# Nanobody design against an RsaL-like HTH domain-containing protein

The target was an RsaL-like HTH domain-containing protein from Zoogloeaceae.

Target sequence, possibly one domain of the protein: MKLKTYTGAQIREHRKRLGLNQTEFWGALQITQSGGCRYESGRDIPEPVQLLLNLALGAPKASSSILESLRDLLGHGRRAPPPPRSSY

Starting nanobody (VHH), numbered sequentially along the chain: QVQLQESGGGLVQPGGSLRLSCAASGFTISSSIMSWVRQAPGEGREWVSRIIGIAGNRYYADSVKGRFTIARDNVKNTLYLLMDSLKSDDTAVYYCARITAYIDEPPPKTYWGQGTQVTVSS

Modelled complex:
């Protein structure tokens, strides 16, 4: 599983490609328009927001893998994987 | 496969009301960017309303704000457009649309229904 680090410029370009304004796009992630505007303008995007972006915008398989890993950290019954040579 | 089927259009007098439906299959509308878009005769497509995200944030074009309401029923997987105070300018084919939001792969794509005709005649 691999997390991508997006720049504010990459997100701005993508948001425009979707045809969404800042209120619509960032609001879907529970982020204020002003907060989103600062990210798009170069403010560092915090790791929790990067995680949300990966979950919301990533390829379906990658996003599902991230969610599964988060649930394992919260103790949802996952056992440690077997030793290498991986069977996953 | 993604399918969108609009219904509920018809002929109505000015000031009247209609409820459009869009039955969706092949995906879950609650996790999608869902829109209503209309096209009047001889014109391009005009965005009307959008509902986005798990919270279901709703947005409207200025031309319909206060008169139209977008809604979704997650159990029936159906999108609605409740249209009140209809005007002749609202005459158009109304389309339901889904936009996928993937940033890299697969690329974003718009899926369209077949449309339903709304005619407001005085």

All structures and effects on binding described here came from computational prediction, not from laboratory measurement.

## CDR2 and the CDR3 tip

The predicted binding outcome for Tyr59Lys, with the starting nanobody as the parent, was a loss. In CDR2, the binder's Tyr59 had rested against Glu24 on a target helix. Lysine might in principle pair with that acid, but this candidate yielded no reliable bound structure, so contacts could not explain the result.

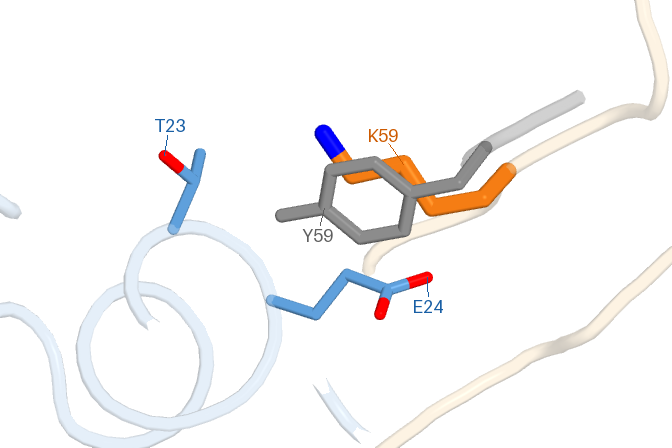
Tyr59Lys near target Thr23 and Glu24, with the old side chain gray, the new one orange and target residues blue. These views use one predicted model apiece and draw its polar contacts as dashes; the text goes by what most predictions agree on, which may be fewer bonds.

Ile103Tyr/Asp104Ser probably left the binder holding the target less tightly, according to the prediction. In CDR3, Ile103 had nestled against target Tyr6, His14 and Leu57. Tyrosine kept the backbone hydrogen bond to Leu57 but stopped packing against it, reaching target Lys4 and Gln10 instead. Ser104 gave up the salt bridge to Lys4, and the binder's Asn57 lost its hydrogen bond to the backbone of target Gly27. Either substitution could have been responsible.

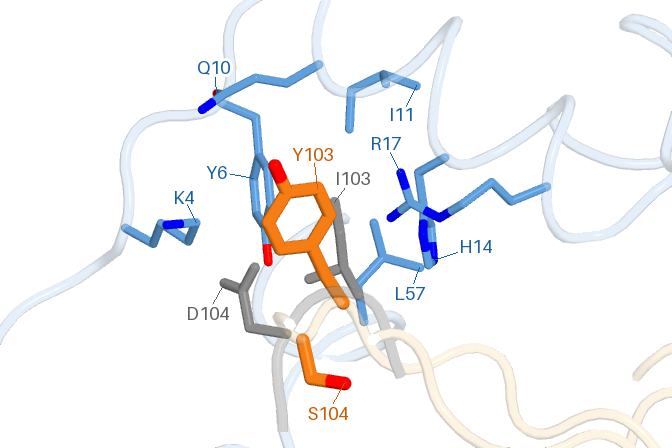
Ile103Tyr/Asp104Ser among target Lys4, Tyr6, Gln10, His14, Arg17 and Leu57.

Ile103Phe/Asp104Ser was flagged for a possible loss of predicted affinity. Phenylalanine met the same target residues as tyrosine had, and Ser104 only grazed target Arg17, with no salt bridge to Lys4. The tyrosine hydroxyl was therefore unlikely to be the whole problem, although the ring and the missing charge remained confounded.

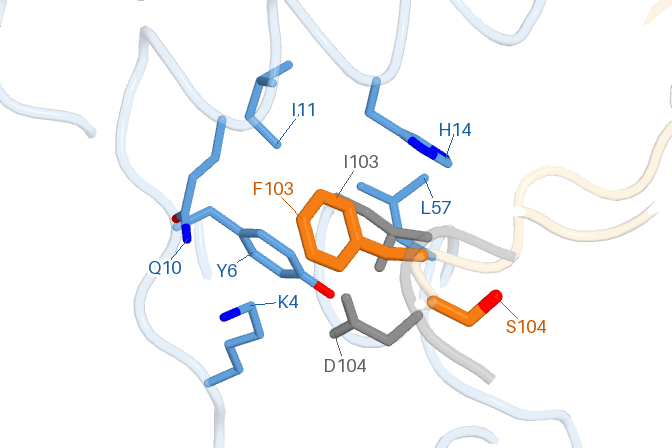
Ile103Phe/Asp104Ser among target Lys4, Tyr6, Gln10, Ile11, His14 and Leu57.

What Tyr59Lys/Pro107Arg did, basically, was reduce predicted binding sharply. It removed the tyrosine lying on target Glu24 and replaced a CDR3 proline that had no consistent target contact. Losing proline can loosen a loop, and added positive charge might be unwelcome near target Arg17, but without a dependable model of the complex these remained guesses.

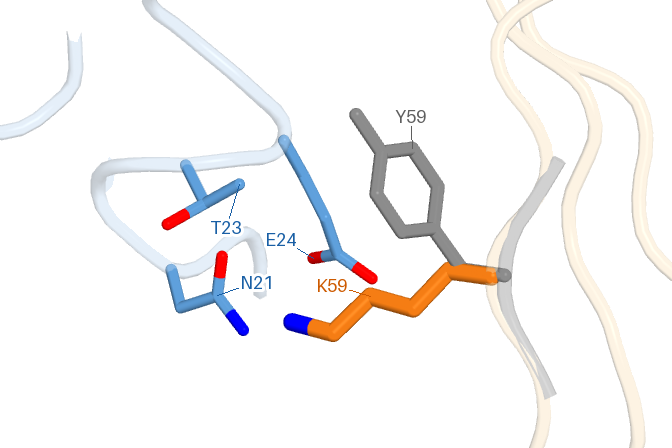
Tyr59Lys near target Asn21, Thr23 and Glu24, with the candidate laid onto the parent's pose.

## CDR1 and target Leu20

Once Ile33Leu/Arg58Thr was introduced, the nanobody became a tighter predicted binder, and this candidate became the parent. In CDR1, Ile33 had only brushed target Leu20, whereas leucine, which branches farther from the backbone, settled against it. Binder position 58, in CDR2, made no stable contact before or after. Elsewhere, Tyr102 gained target Gly58 and Ala59, Ile103 gained target Ile11, and Ala101 lost its backbone hydrogen bond to target His14. Better hydrophobic fit at Leu20 was a plausible cause, but neither substitution was tested alone.

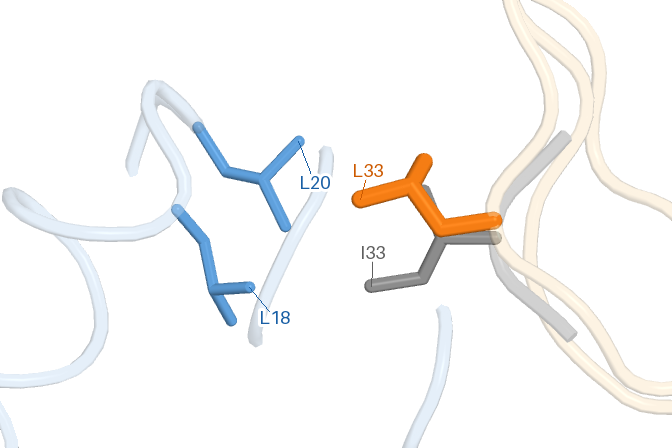
Ile33Leu beside target Leu18 and Leu20.

## CDR3 positions 101 to 104

Predicted engagement of the target by the Ala101Tyr candidate waned markedly. The binder's alanine had sat against target Leu18. Tyrosine kept that contact and added target His14, but Ile103 lost its hold on target Ile11. The large ring may have crowded this helix face and disturbed the seating of the loop.

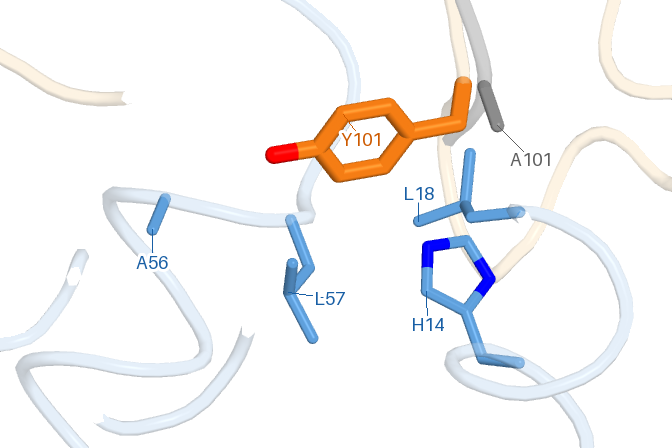
Ala101Tyr with target His14, Leu18, Ala56 and Leu57.

Compared with the parent, the computed outcome for Tyr102Arg was a loss. The binder's tyrosine had covered target Gly58, Ala59 and Pro60, where a loop enters a helix. Arginine retained only Ala59 and Pro60, and the binder's Asp104 lost the hydrogen bond and packing it made with target Tyr6 in this parent. A flat ring probably suited this uncharged patch better than a flexible, charged chain.

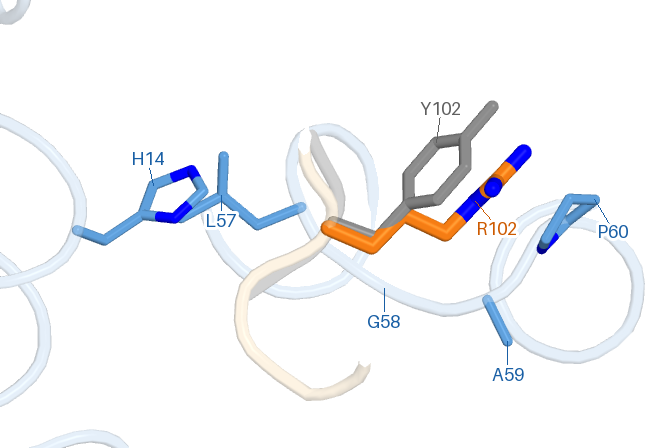
Tyr102Arg with target His14, Leu57, Gly58, Ala59 and Pro60.

Asp104Ser on its own probably left the modelled binder gripping less tightly. Aspartate had lain against target Lys4 and Tyr6, forming a salt bridge with the first and a hydrogen bond with the second. Short, neutral serine scarcely reached Lys4. This suggested that the carboxylate mattered, and that its removal had contributed to the earlier paired losses.

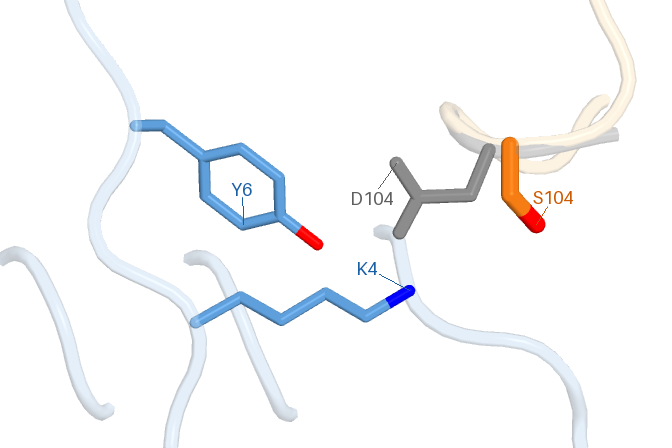
Asp104Ser beside target Lys4 and Tyr6.

## Target Glu24 and the CDR3 contact surface

Tyr59Ser/Ile99Val drew a flag for a possible drop in predicted affinity. Ser59 still touched target Glu24 and even formed a hydrogen bond to it. In CDR3, Val99 skimmed target Leu18 just as isoleucine had, while Ile103 lost target Ile11. The new hydrogen bond apparently did not compensate for the smaller side chains, though the loss could not be assigned to either one.

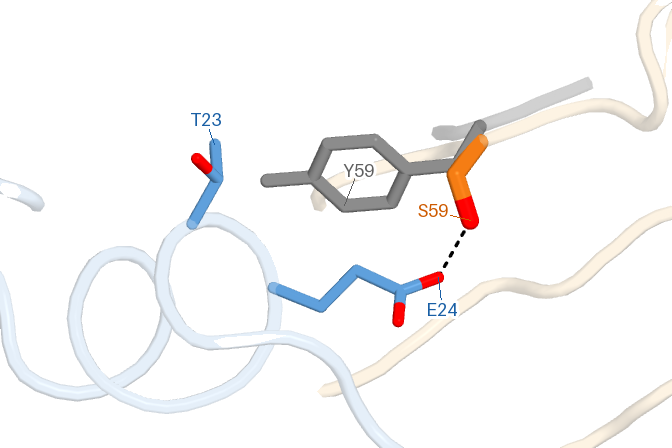
Tyr59Ser beside target Thr23 and Glu24.

In essence, Arg50Trp/Ile103Phe cut predicted binding severely. In CDR2, Arg50 had leaned on target Leu20 and formed a salt bridge with Glu24. Tryptophan packed against Glu24 and hydrogen-bonded to it, but offered neither the charge nor the Leu20 contact, which the binder's Ile52 also lost. Phe103 traded packing against target Ile11 and Leu57 for Gln10 and dropped a backbone hydrogen bond to target Arg17. With both patches disturbed, the share of each substitution was unclear.

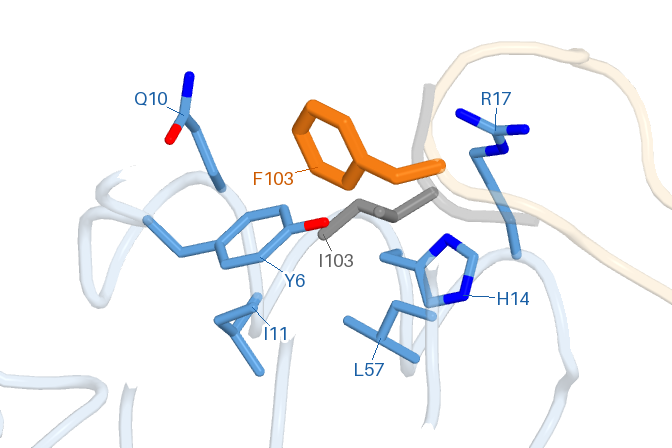
Ile103Phe among target Tyr6, Gln10, Ile11, His14, Arg17 and Leu57.

## Along the CDR3 loop

With Pro108His in place, the nanobody became a weaker predicted binder. Proline had rested against Arg17 on a target helix, whereas histidine hardly touched it. The compact proline ring may have supplied both a packing surface and a restraint on the loop's shape.

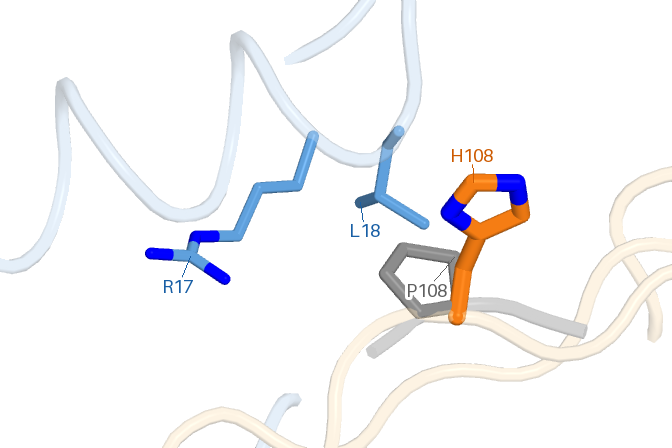
Pro108His beside target Arg17 and Leu18.

Modelled engagement of the target by the Asp104Glu candidate waned. Glutamate preserved the salt bridge to target Lys4 but lost the close packing there and its contacts with target Tyr6. Tyr102 also lost target Gly58, and Ile103 lost target Ile11. Ala101 regained its hydrogen bond to target His14 and Pro108 reached target Leu18, without rescuing the candidate. Charge alone thus seemed insufficient at position 104, where aspartate's length probably placed the carboxylate best.

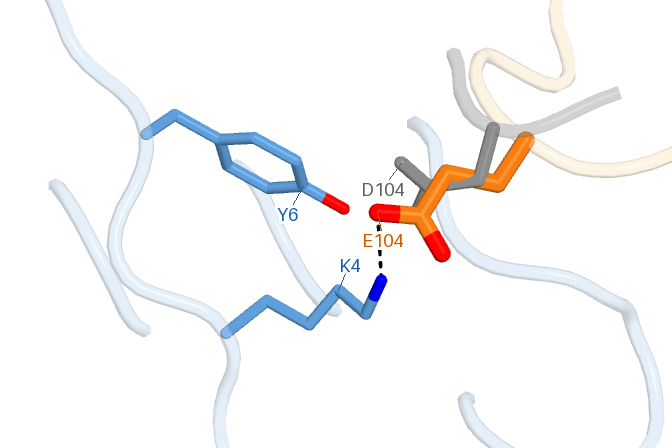
Asp104Glu beside target Lys4 and Tyr6.

The predicted outcome for Ala101Gly, set against the parent, was a gain, and the substitution was carried forward. Glycine gave up alanine's contact with target Leu18 and only grazed His14, but the binder's Ile99 and Pro108 now both packed against Leu18. Removing the methyl group may have given the loop room or flexibility to settle around that leucine, consistent with the large penalty for tyrosine here.

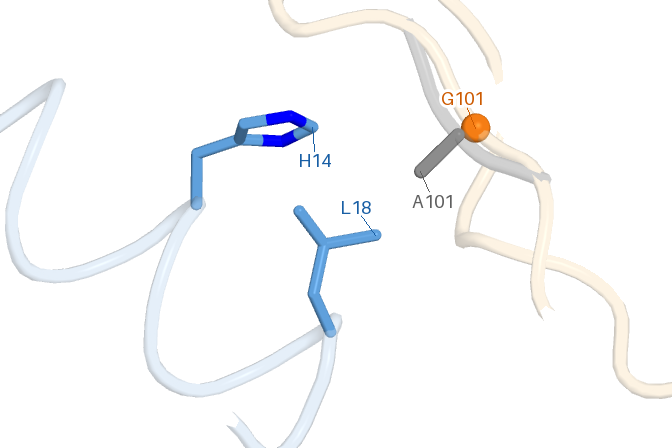
Ala101Gly beside target His14 and Leu18.

Thr110Glu probably left the binder, as modelled, holding the target about as tightly as before, so the parent was retained. Neither side chain made a lasting target contact. The binder's Pro106 picked up target Arg17 while Pro108 lost target Leu18. The added charge seemed to be tolerated because it lay outside the interface.

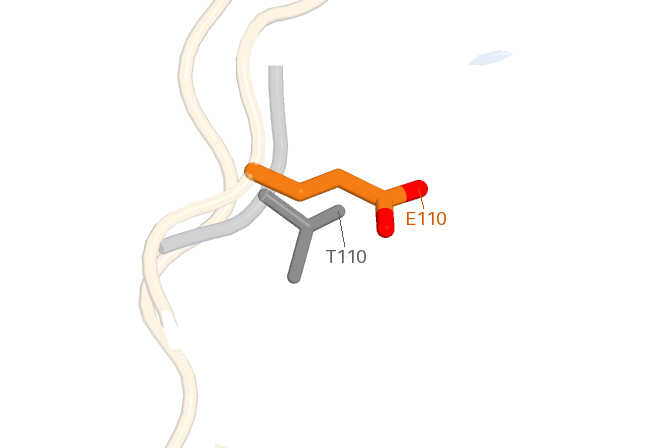
Thr110Glu, with no target residue close enough to be drawn.

Ile103Tyr alone was flagged for a large loss of predicted affinity. The backbone hydrogen bond to target Leu57 survived, but the ring exchanged packing against hydrophobic Ile11 and Leu57 for the target's polar Lys4 and Gln10. Ile99 lost target Leu18 and Tyr102 lost target Gly58 and Ala59, although Gly101 gained a backbone hydrogen bond to target His14. Because Asp104 was intact, this result isolated position 103 and suggested that an aromatic ring fitted poorly where isoleucine had tucked in.

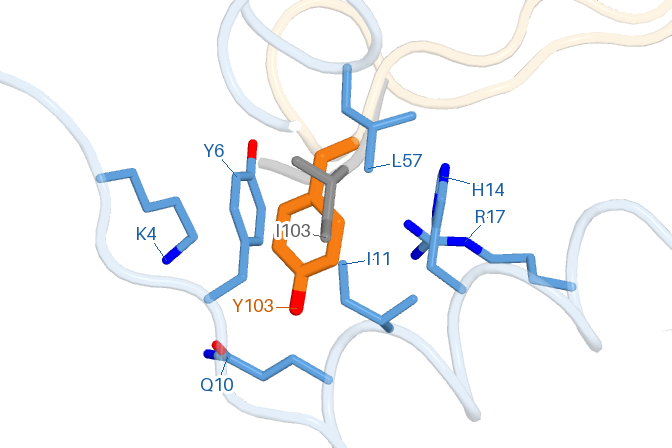
Ile103Tyr among target Lys4, Tyr6, Gln10, Ile11, His14, Arg17 and Leu57.

What Thr100Val did, basically, was boost predicted binding, and it was kept. Neither residue touched the target consistently, and the only new contact was between the binder's Pro106 and target Arg17. Replacing a hydroxyl with a methyl group may have favored a useful loop conformation, but the contacts did not establish a cause.

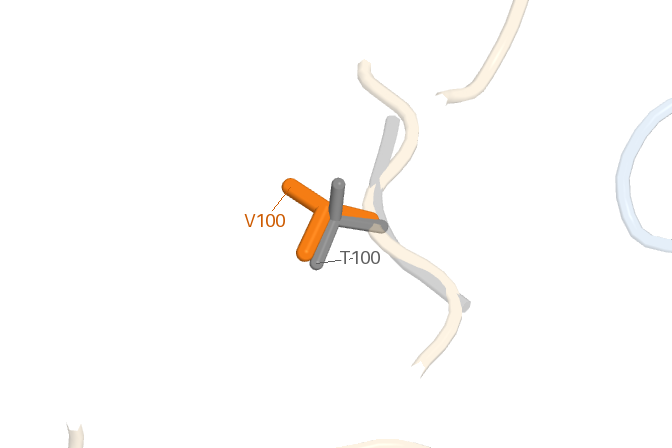
Thr100Val, with no target residue near enough to be drawn.

## The whole interface

The best design overall carried Ile33Leu/Arg58Thr/Thr100Val/Ala101Gly. It was predicted to bind far better than the starting nanobody, and its interface was modelled with confidence.

Final sequence: QVQLQESGGGLVQPGGSLRLSCAASGFTISSSLMSWVRQAPGEGREWVSRIIGIAGNTYYADSVKGRFTIARDNVKNTLYLLMDSLKSDDTAVYYCARIVGYIDEPPPKTYWGQGTQVTVSS

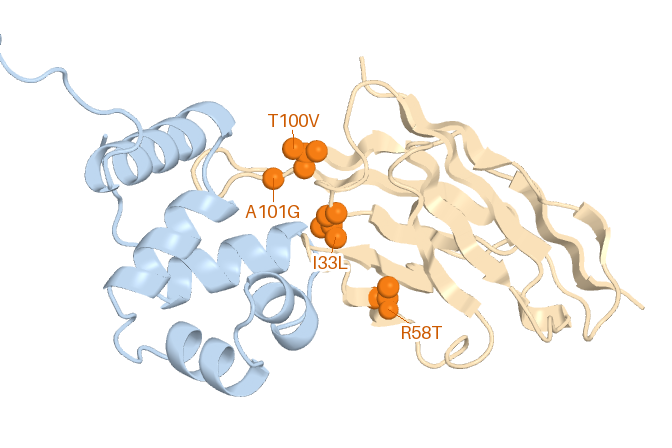
The final complex, with the target pale blue, the binder pale orange and side chains that differ from the start as orange spheres.

The predictions favored a binder anchored by CDR3 positions 102 to 104. They preferred a flat tyrosine at 102 over target Gly58, Ala59 and Pro60, and a branched, aliphatic isoleucine at 103 against target Tyr6, Ile11, His14 and Leu57. At 104 they preferred a short, acidic aspartate serving both target Lys4 and Tyr6. Valine at 100 and glycine at 101 appeared to help indirectly, while prolines at 106 and 108 lay against target Arg17.

On the other patch, the favored design covered target Leu20 with Leu33, Arg50 and Ile52, met target Glu24 with the charge of Arg50 and the ring of Tyr59, and hydrogen-bonded Asn57 to the backbone of target Gly27.

The predictions disfavored tyrosine at 101 or 103 especially, along with lysine at 59, arginine at 102, serine or glutamate at 104 and histidine at 108. Phe103, Trp50, Ser59, Val99 and Arg107 appeared only in losing pairs, so the evidence against each was less direct. Overall, the predictions tended to reward snug hydrophobic packing with the existing salt bridges intact, rather than added bulk or an extra hydrogen bond.